Client: The target is a glyoxalase-like domain protein from Amycolatopsis: MSDGITMFVMETHNWGKTAKFLQRVGFSLDFETDHNSGQLSNGDGAPVFVVEVPENQEPRTAVVVAVPDESVDAELDVVTQFEDTHYGTREMTVRDPDGRIWTLRAPK

The starting minibinder is: ELRMVFSKDFRIKANPKFEKFRKIVDDKVDAGESVTYSDLKDVISDDTINILAAVAEKYGIIIVESD

Folding the sequences together gives this model.
Amino acid sequence: MSDGITMFVMETHNWGKTAKFLQRVGFSLDFETDHNSGQLSNGDGAPVFVVEVPENQEPRTAVVVAVPDESVDAELDVVTQFEDTHYGTREMTVRDPDGRIWTLRAPK
Amino acid sequence: ELRMVFSKDFRIKANPKFEKFRKIVDDKVDAGESVTYSDLKDVISDDTINILAAVAEKYGIIIVESD
């Protein structure tokens, strides 16, 4: 059981172009940092945090899903088991059938 | 309590809905102080606070401190 998608993390090689793309699609720029990153949102949907990564990294889009506890399906393809974060949550990463990485975030 | 440290030269640009958030961060950065959950809870949503604490920290944009 999940509490749904809480956010998307979108990596990019070009913050400015990606932020403009999302705004053309209909997102609003909520705020931007001076680290080539920012939050965009579209009203009632999960926000998108966009962050620039080095050219030598393939940019990925990750989905973060809130789960009520660590009791997850044993058939999930686990990349990283639940571990404490230093910001008060427990996070697990899993791989979907196409190789995408999903973050499952549980309360501590 | 959640505490977030922004770098000395950190800056935020924000739309009008997020202007109070920008001002809090700028004021704290200028004072050399951290930003706490209590500073933000009435200004931005818990979802945005979680983005900062969980995601922005992961990419090195801020530092999260434990109490």
């Amino acid at each position: 059981m999940s509490d749904g998608i809480t956010m998307f993390v979108m990596e990019t090689h070009n913050w400015g172009k990606t932020a403009k793309f999302l705004q053309r699609v209909g997102f609003s720029l909520d705020f931007e940092t001076d680290h080539n990153s920012g939050q965009l949102s579209n009203g009632d949907g999960a926000p998108v945090f966009v962050v620039e990564v080095p050219e030598n990294q393939e940019p990925r889009t990750a989905v973060v899903v809130a789960v009520p506890d660590e009791s997850v399906d044993a058939e999930l393809d686990v990349v990283t088991q639940f571990e404490d974060t230093h910001y008060g949550t427990r996070e697990m990463t899993v791989r979907d059938p196409d190789g995408r990485i999903w973050t499952l975030r549980a309360p501590k | 309590e959640l505490r977030m440290v922004f770098s000395k030269d950190f800056r935020i640009k924000a739309n009008p809905k997020f202007e109070k958030f920008r001002k809090i961060v700028d004021d704290k950065v200028d004072a050399g102080e951290s930003v706490t959950y209590s500073d933000l809870k009435d200004v931005i949503s818990d979802d945005t606070i979680n983005i900062l604490a969980a995601v922005a920290e992961k990419y090195g944009i801020i530092i999260v401190e434990s109490d």

Consultant: All structures and binding verdicts here come from computation, not measurement.

Client: Does K13R+I51S weaken the starting design's binding?

Consultant: No, predicted binding looks unaffected, so the start remains the running best. In the binder's first strand, Arg13 keeps lysine's backbone hydrogen bond to target Glu32 and adds a salt bridge. In its third helix, Ser51 still touches target Phe49 but loses isoleucine's contacts with Met7 and Pro47. Gain and loss may cancel.

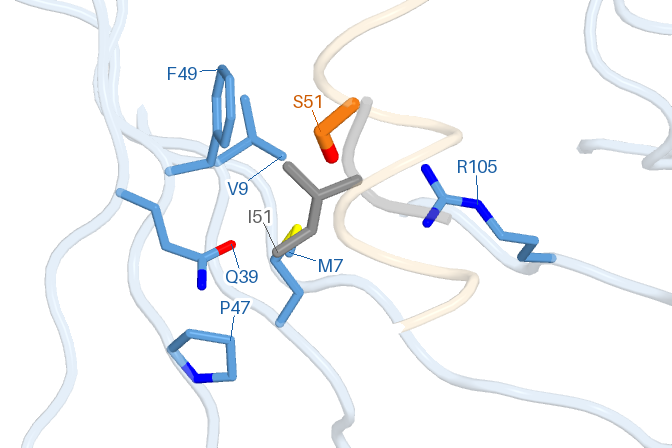
I51S near target Met7, Pro47 and Phe49, with the old side chain gray, the new one orange and target residues blue. Here and below, any dashes link polar atoms that lie close in one sampled model; only those that persist from model to model count as bonds in the text.

Client: Does R11H+A14H+I51Y+Y59M sacrifice binding strength?

Consultant: Yes, predicted strength falls sharply, and no reliable complex emerges. Tyrosine may crowd binder position 51, while methionine cannot replace Tyr59's hydrogen bond to target Glu11. Either histidine could also contribute.

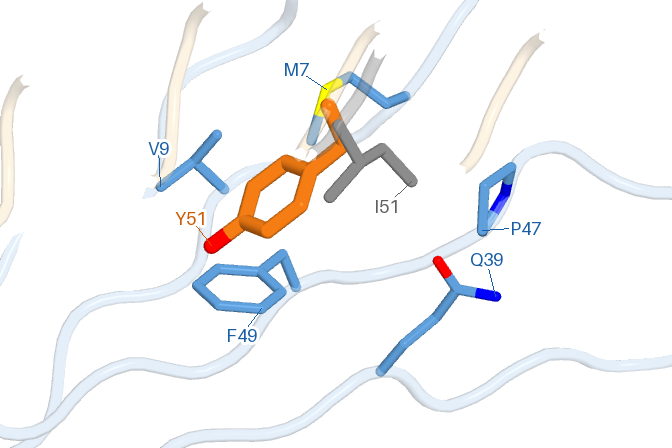
I51Y laid onto the earlier pose, near target Met7, Pro47 and Phe49.

Client: Is I12T+I51L affinity-enhancing, affinity-reducing or neutral?

Consultant: Affinity-reducing, by prediction. The binder's strand residue Ile12 rests against target Phe31, whereas the smaller, polar threonine only grazes Glu32. Leu51 keeps target Met7 and Phe49 but trades Pro47 for Gln39, which loses its hydrogen bond to binder Thr48. Either change could be costly.

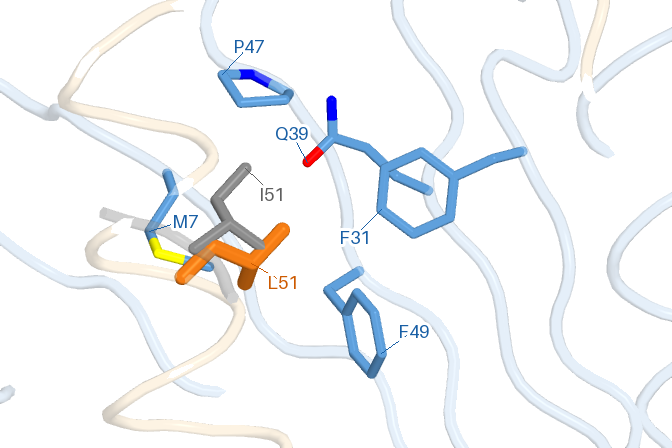
I51L near target Met7, Gln39 and Phe49.

Client: Does F21E+E57K make this a weaker binder?

Consultant: Yes, far weaker in the prediction, with no dependable pose. Phe21, in the binder's first helix, leans on target Phe31, a hydrophobic partner that probably suits glutamate poorly. The third-helix mutation also removes the carboxylate that hydrogen-bonds to target His86.

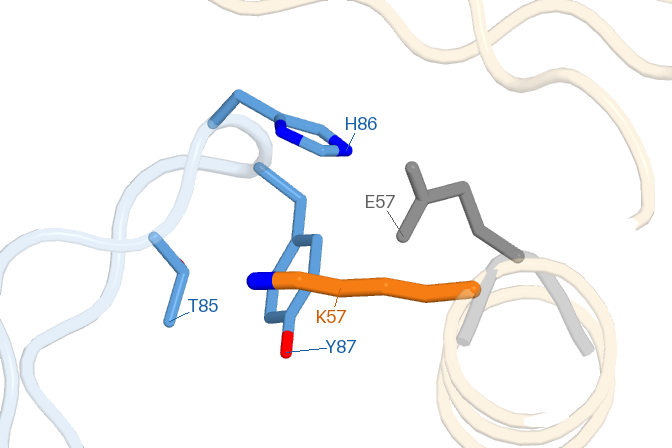
E57K laid onto the earlier pose, near target His86 and Tyr87.

Client: What does A14V+N50M do to complex formation?

Consultant: It is predicted to leave it about the same, and is not kept. Binder position 14 goes from marginal contact to no steady contact. In the third helix, Asn50 only brushes target Arg105, while the longer methionine lies against Arg105 and Tyr87. Losing binder Arg11's backbone pairing with target Asp34 may offset that.

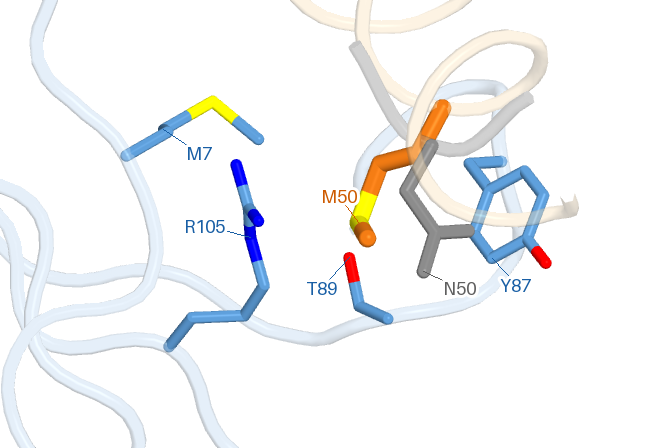
N50M near target Tyr87 and Arg105.

Client: Does R11Y+K13R+A14Y+A54S retain, exceed or fall short of the running best's binding?

Consultant: It is predicted to fall short. Arg13 forms its salt bridge, but the binder's backbone hydrogen bonds from positions 11, 13 and 15 to target Asp34, Glu32 and Asp30 disappear. Tyr14 hardly reaches the target, and Ser54 loosens alanine's contact with target Tyr87. The disrupted backbone pairing is a plausible cause.

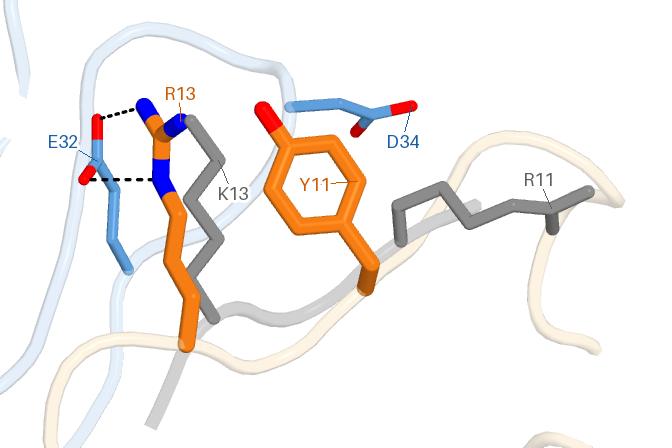
R11Y+K13R beside target Glu32 and Asp34.

Client: Does R11E+K13R+A54M+I61W weaken binding?

Consultant: No, it strengthens predicted binding and becomes the running best. Binder Glu11 preserves the backbone bonds to target Asp34, and Arg13 adds the Glu32 salt bridge, although Met54 only skims target Val9. In the loop after the third helix, Trp61 keeps isoleucine's contacts with target His35 and Phe49 and extends to Thr33 and Ser37. Its broad ring may help, but no mutation is isolated.

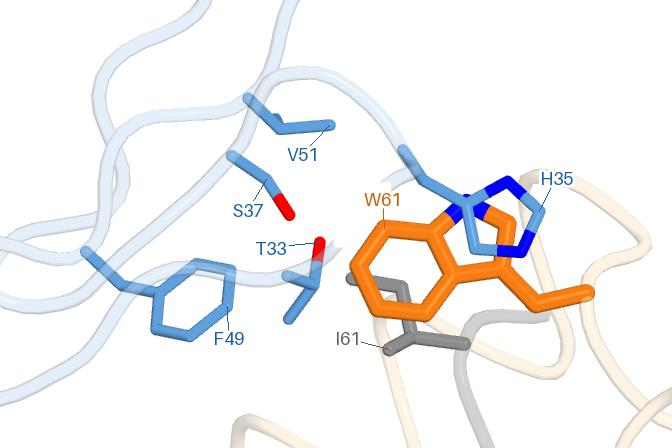
I61W among target Thr33, His35, Ser37 and Phe49.

Client: Does D47N+I51S sacrifice binding strength?

Consultant: No, predicted strength improves, making this the running best. Third-helix position 47 exchanges a salt bridge with target Arg105 for hydrogen bonds to Thr6, including its backbone. Ser51 keeps only target Met7, while binder Leu52 gains target Phe49. A small side chain may let the helix settle differently, though I51S is neutral in its earlier pairing.

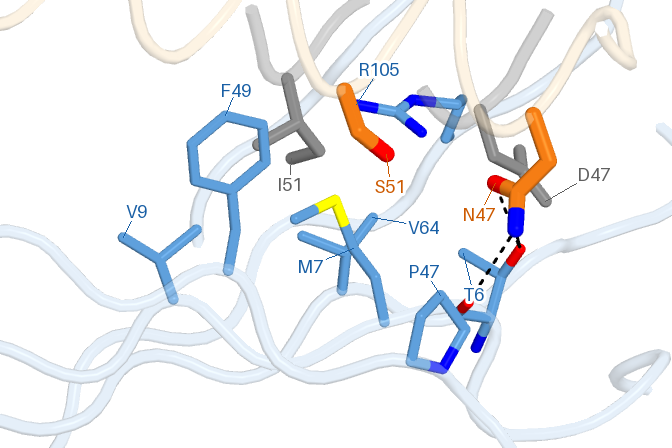
D47N+I51S near target Thr6, Met7, Phe49 and Arg105.

Client: How would you classify E11A+I12H?

Consultant: As strongly affinity-reducing, in the model. Binder position 12 leaves target Phe31, with His12 now bonding to the Glu32 backbone. The backbone pairing with target Asp34 passes from binder position 11 to Phe10. That suggests the strand slips out of register.

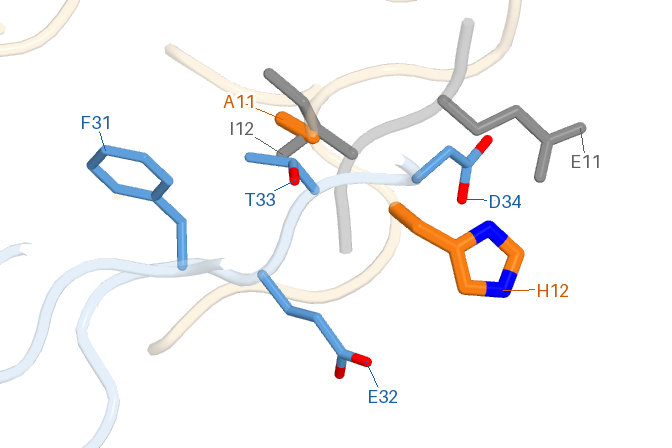
E11A+I12H along target Phe31 to Asp34.

Client: Does A14V+F21Y+N50P+M54V make it a weaker binder?

Consultant: Yes, much weaker by prediction, and no convincing complex forms. In the running best, binder Ala14 and Phe21 touch target Phe31, while Asn50 and Met54 touch Tyr87, so both patches change. Proline, lacking a backbone NH, may also distort the third helix.

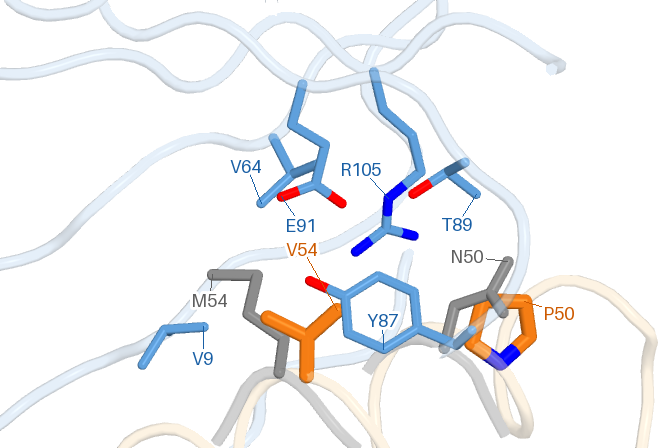
N50P+M54V near target Val9, Tyr87 and Arg105.

Client: What happens to complex formation with F10I+I12V+N15T+E57Y?

Consultant: It is predicted to be strongly disfavored. Binder Ile10, Val12 and Tyr57 keep their predecessors' partners. Thr15, in the loop after the strand, holds target Asp30 but loses the hydrogen bond to Leu29's backbone, and binder Ala14 leaves target Phe31. Such modest changes hardly explain so large a drop.

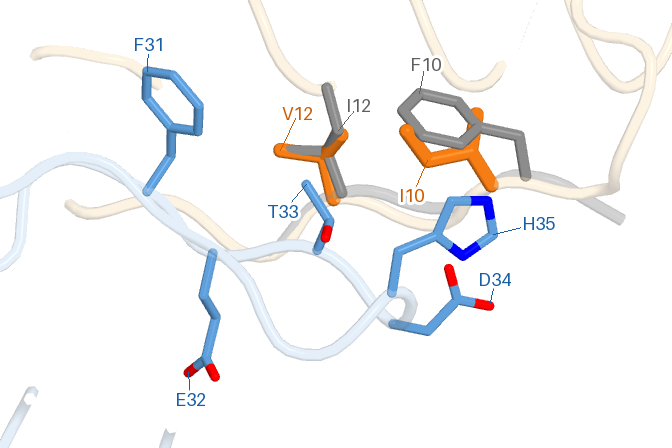
F10I+I12V near target Phe31, Thr33 and His35.

Client: Does L2P+R13L+F18V+N47L retain, exceed or fall short of the running best?

Consultant: It falls far short in the prediction, with no trustworthy pose. Leucines cannot supply Arg13's salt bridge to target Glu32 or Asn47's side-chain hydrogen bonding to Thr6. The binder's loops also lose Leu2, against target His86 and Tyr87, and Phe18, against Asp30 and Phe31.

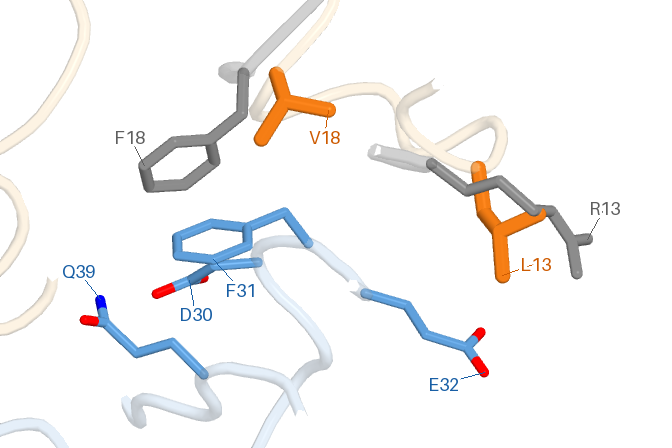
R13L+F18V near target Asp30, Phe31 and Glu32.

Client: Does I12K+M54I+Y59T+V64N weaken binding?

Consultant: Yes, predicted binding drops steeply, and the placement is uncertain. Lys12 would bring charge toward target Phe31, and Asn64 replaces a hydrophobic contact with target His86. The β-branched Ile54 and Thr59 may also suit the binder's helix poorly. The blame cannot be divided.

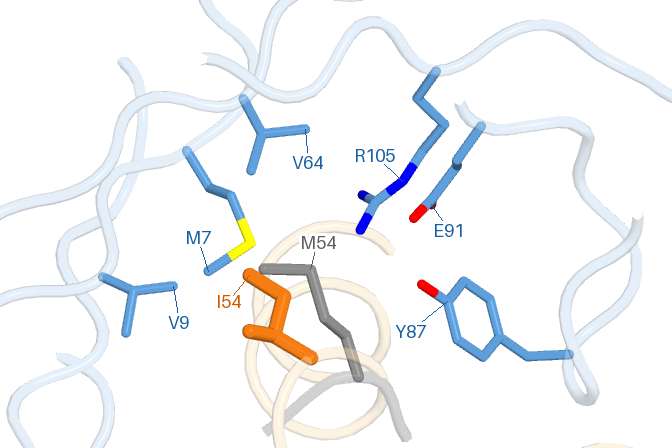
M54I laid onto the earlier pose, near target Val9, Val64 and Tyr87.

Client: Does N15S+E57K sacrifice binding strength?

Consultant: Yes, some predicted strength is lost. Binder Ser15 holds target Asp30 but not the Leu29 backbone, and Lys57 touches target His86 without glutamate's hydrogen bond. Those missing bonds may account for it.

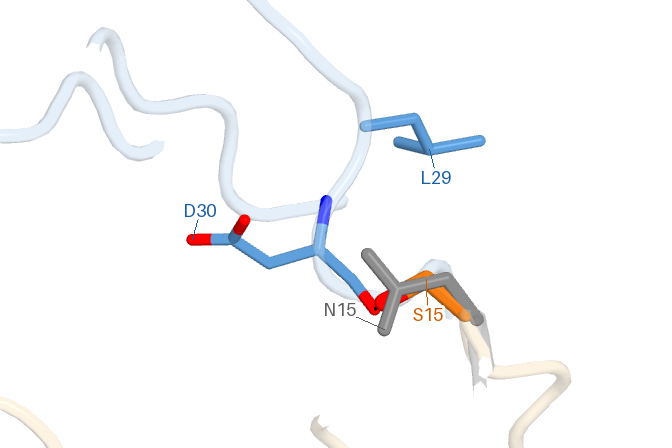
N15S beside target Leu29 and Asp30.

Client: Which class does I12S+N50A+E57D+W61G belong to?

Consultant: Predicted to be strongly affinity-reducing, with no reliable pose. Every side chain shrinks. Glycine removes the binder's ring against target Thr33, His35, Ser37 and Phe49, while Ser12 and Ala50 offer less to target Phe31 and Tyr87. Asp57 at least keeps its charge. Lost packing is a likely cause.

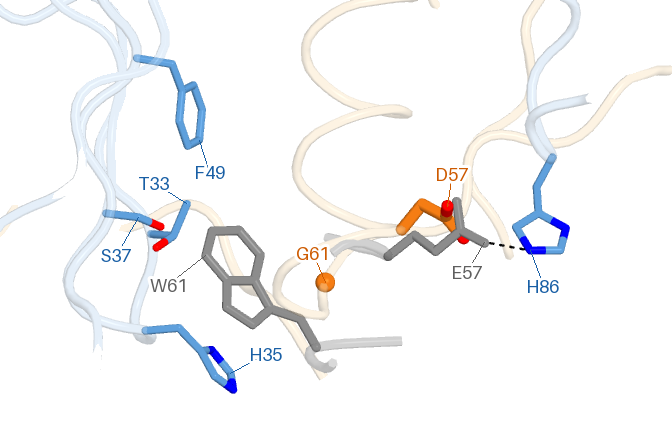
E57D+W61G near target His35, Phe49 and His86.

Client: Does F10W+F18Y make it a weaker binder?

Consultant: Yes, far weaker as modelled. Both binder loop residues keep their partners and add hydrogen bonds, Trp10 to target His35 and Tyr18 to Asp30. Binder Leu2 leaves target His86 and Trp61 trades Thr33 for Val51, but the contacts don't explain the size of the loss.

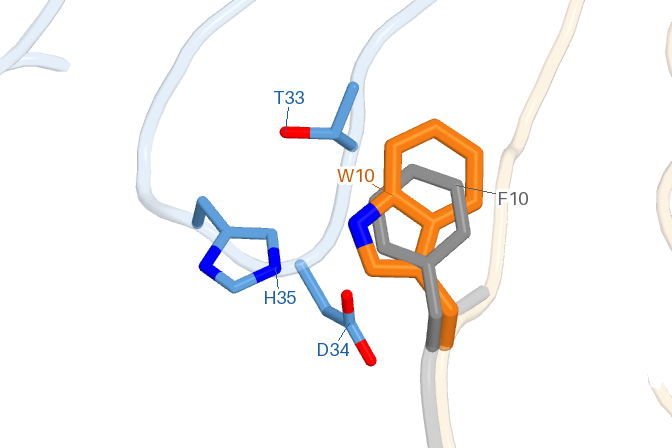
F10W near target Thr33, Asp34 and His35.

Client: How does F10H+E11N+S51L+V64N affect complex formation?

Consultant: It is predicted to be heavily disfavored. Binder Leu51 gains target Phe49, but His10 and Asn64 lose steady contact, Asn11 drops the Asp34 backbone bonds, and Ile12 leaves target Phe31. Binder Phe6 takes over target Thr33 and His35, suggesting a rearranged loop.

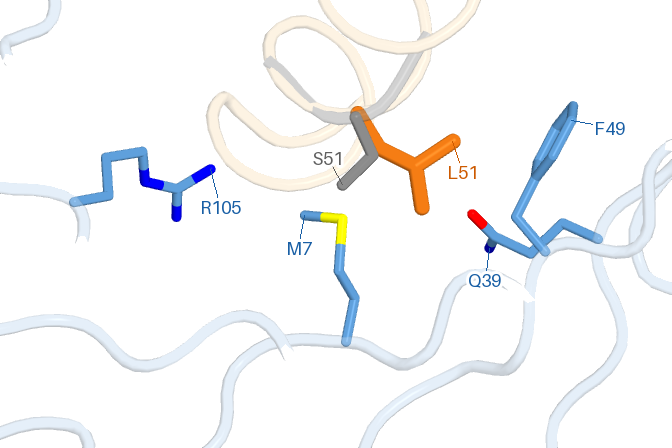
S51L near target Met7, Gln39 and Phe49.

Client: Does N50I+E57D retain, exceed or fall short of the running best?

Consultant: It is predicted to exceed it, and is kept. Binder Ile50 holds target Tyr87 and adds Arg105, while the shorter Asp57 preserves the hydrogen bond to His86. Binder Thr48 regains its bond to target Gln39, and Ile12 moves from Phe31 to Thr33. Hydrophobic packing at position 50 may contribute, though methionine's similar contacts come with no net gain in A14V+N50M.

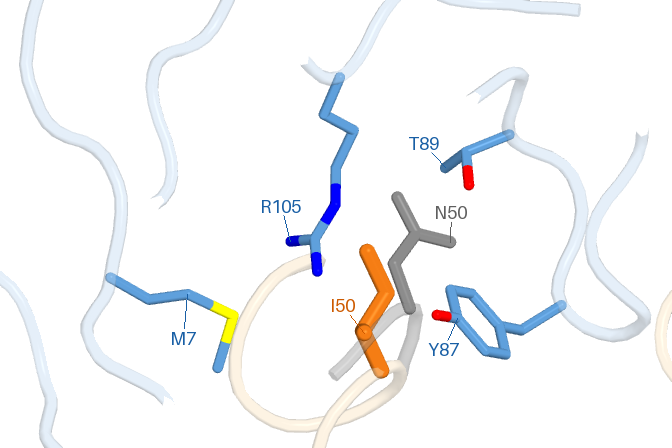
N50I near target Tyr87 and Arg105.

Client: Which design is best overall?

Consultant: That candidate, carrying R11E+K13R+D47N+N50I+I51S+A54M+E57D+I61W. Its modelled interface is confident, and its predicted binding far exceeds the start's.

Its sequence is: ELRMVFSKDFEIRANPKFEKFRKIVDDKVDAGESVTYSDLKDVISDNTIISLAMVADKYGWIIVESD

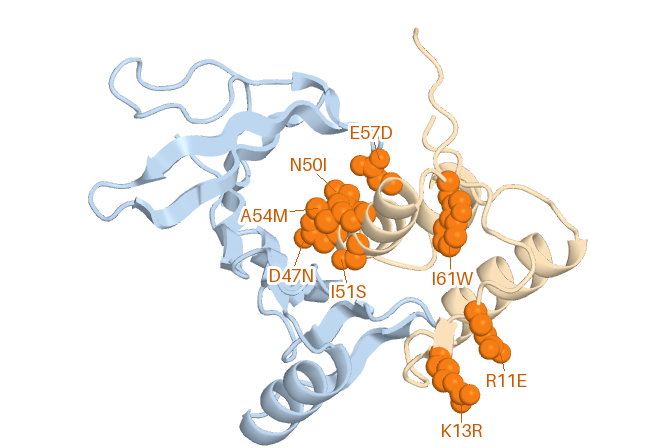
The final complex, target pale blue and binder pale orange, with side chains that differ from the start as orange spheres.

Client: What does this target want from a binder?

Consultant: The predictions favor backbone pairing of binder positions 11, 13 and 15 with target Asp34, Glu32 and Asp30. Around that, they favor keeping binder Phe10, Ile12, Asn15, Phe18 and Phe21, along the target's stretch from Asp30 to Thr33.

On the third helix, they favor Asn47 hydrogen-bonding to target Thr6, and Thr48 and a small Ser51 bonding to Gln39. Hydrophobic Ile50 and Met54 cover target Tyr87, and an acidic residue at 57 meets His86. Beyond the helix, aromatic Trp61 lies against target His35.

They argue against shifting the strand's register, polar residues at binder position 12, larger rings at 10 and 18 together, bulk at 51, lysine at 57 and proline within the helix. These mutations all come in combinations, so each single-position preference remains an inference.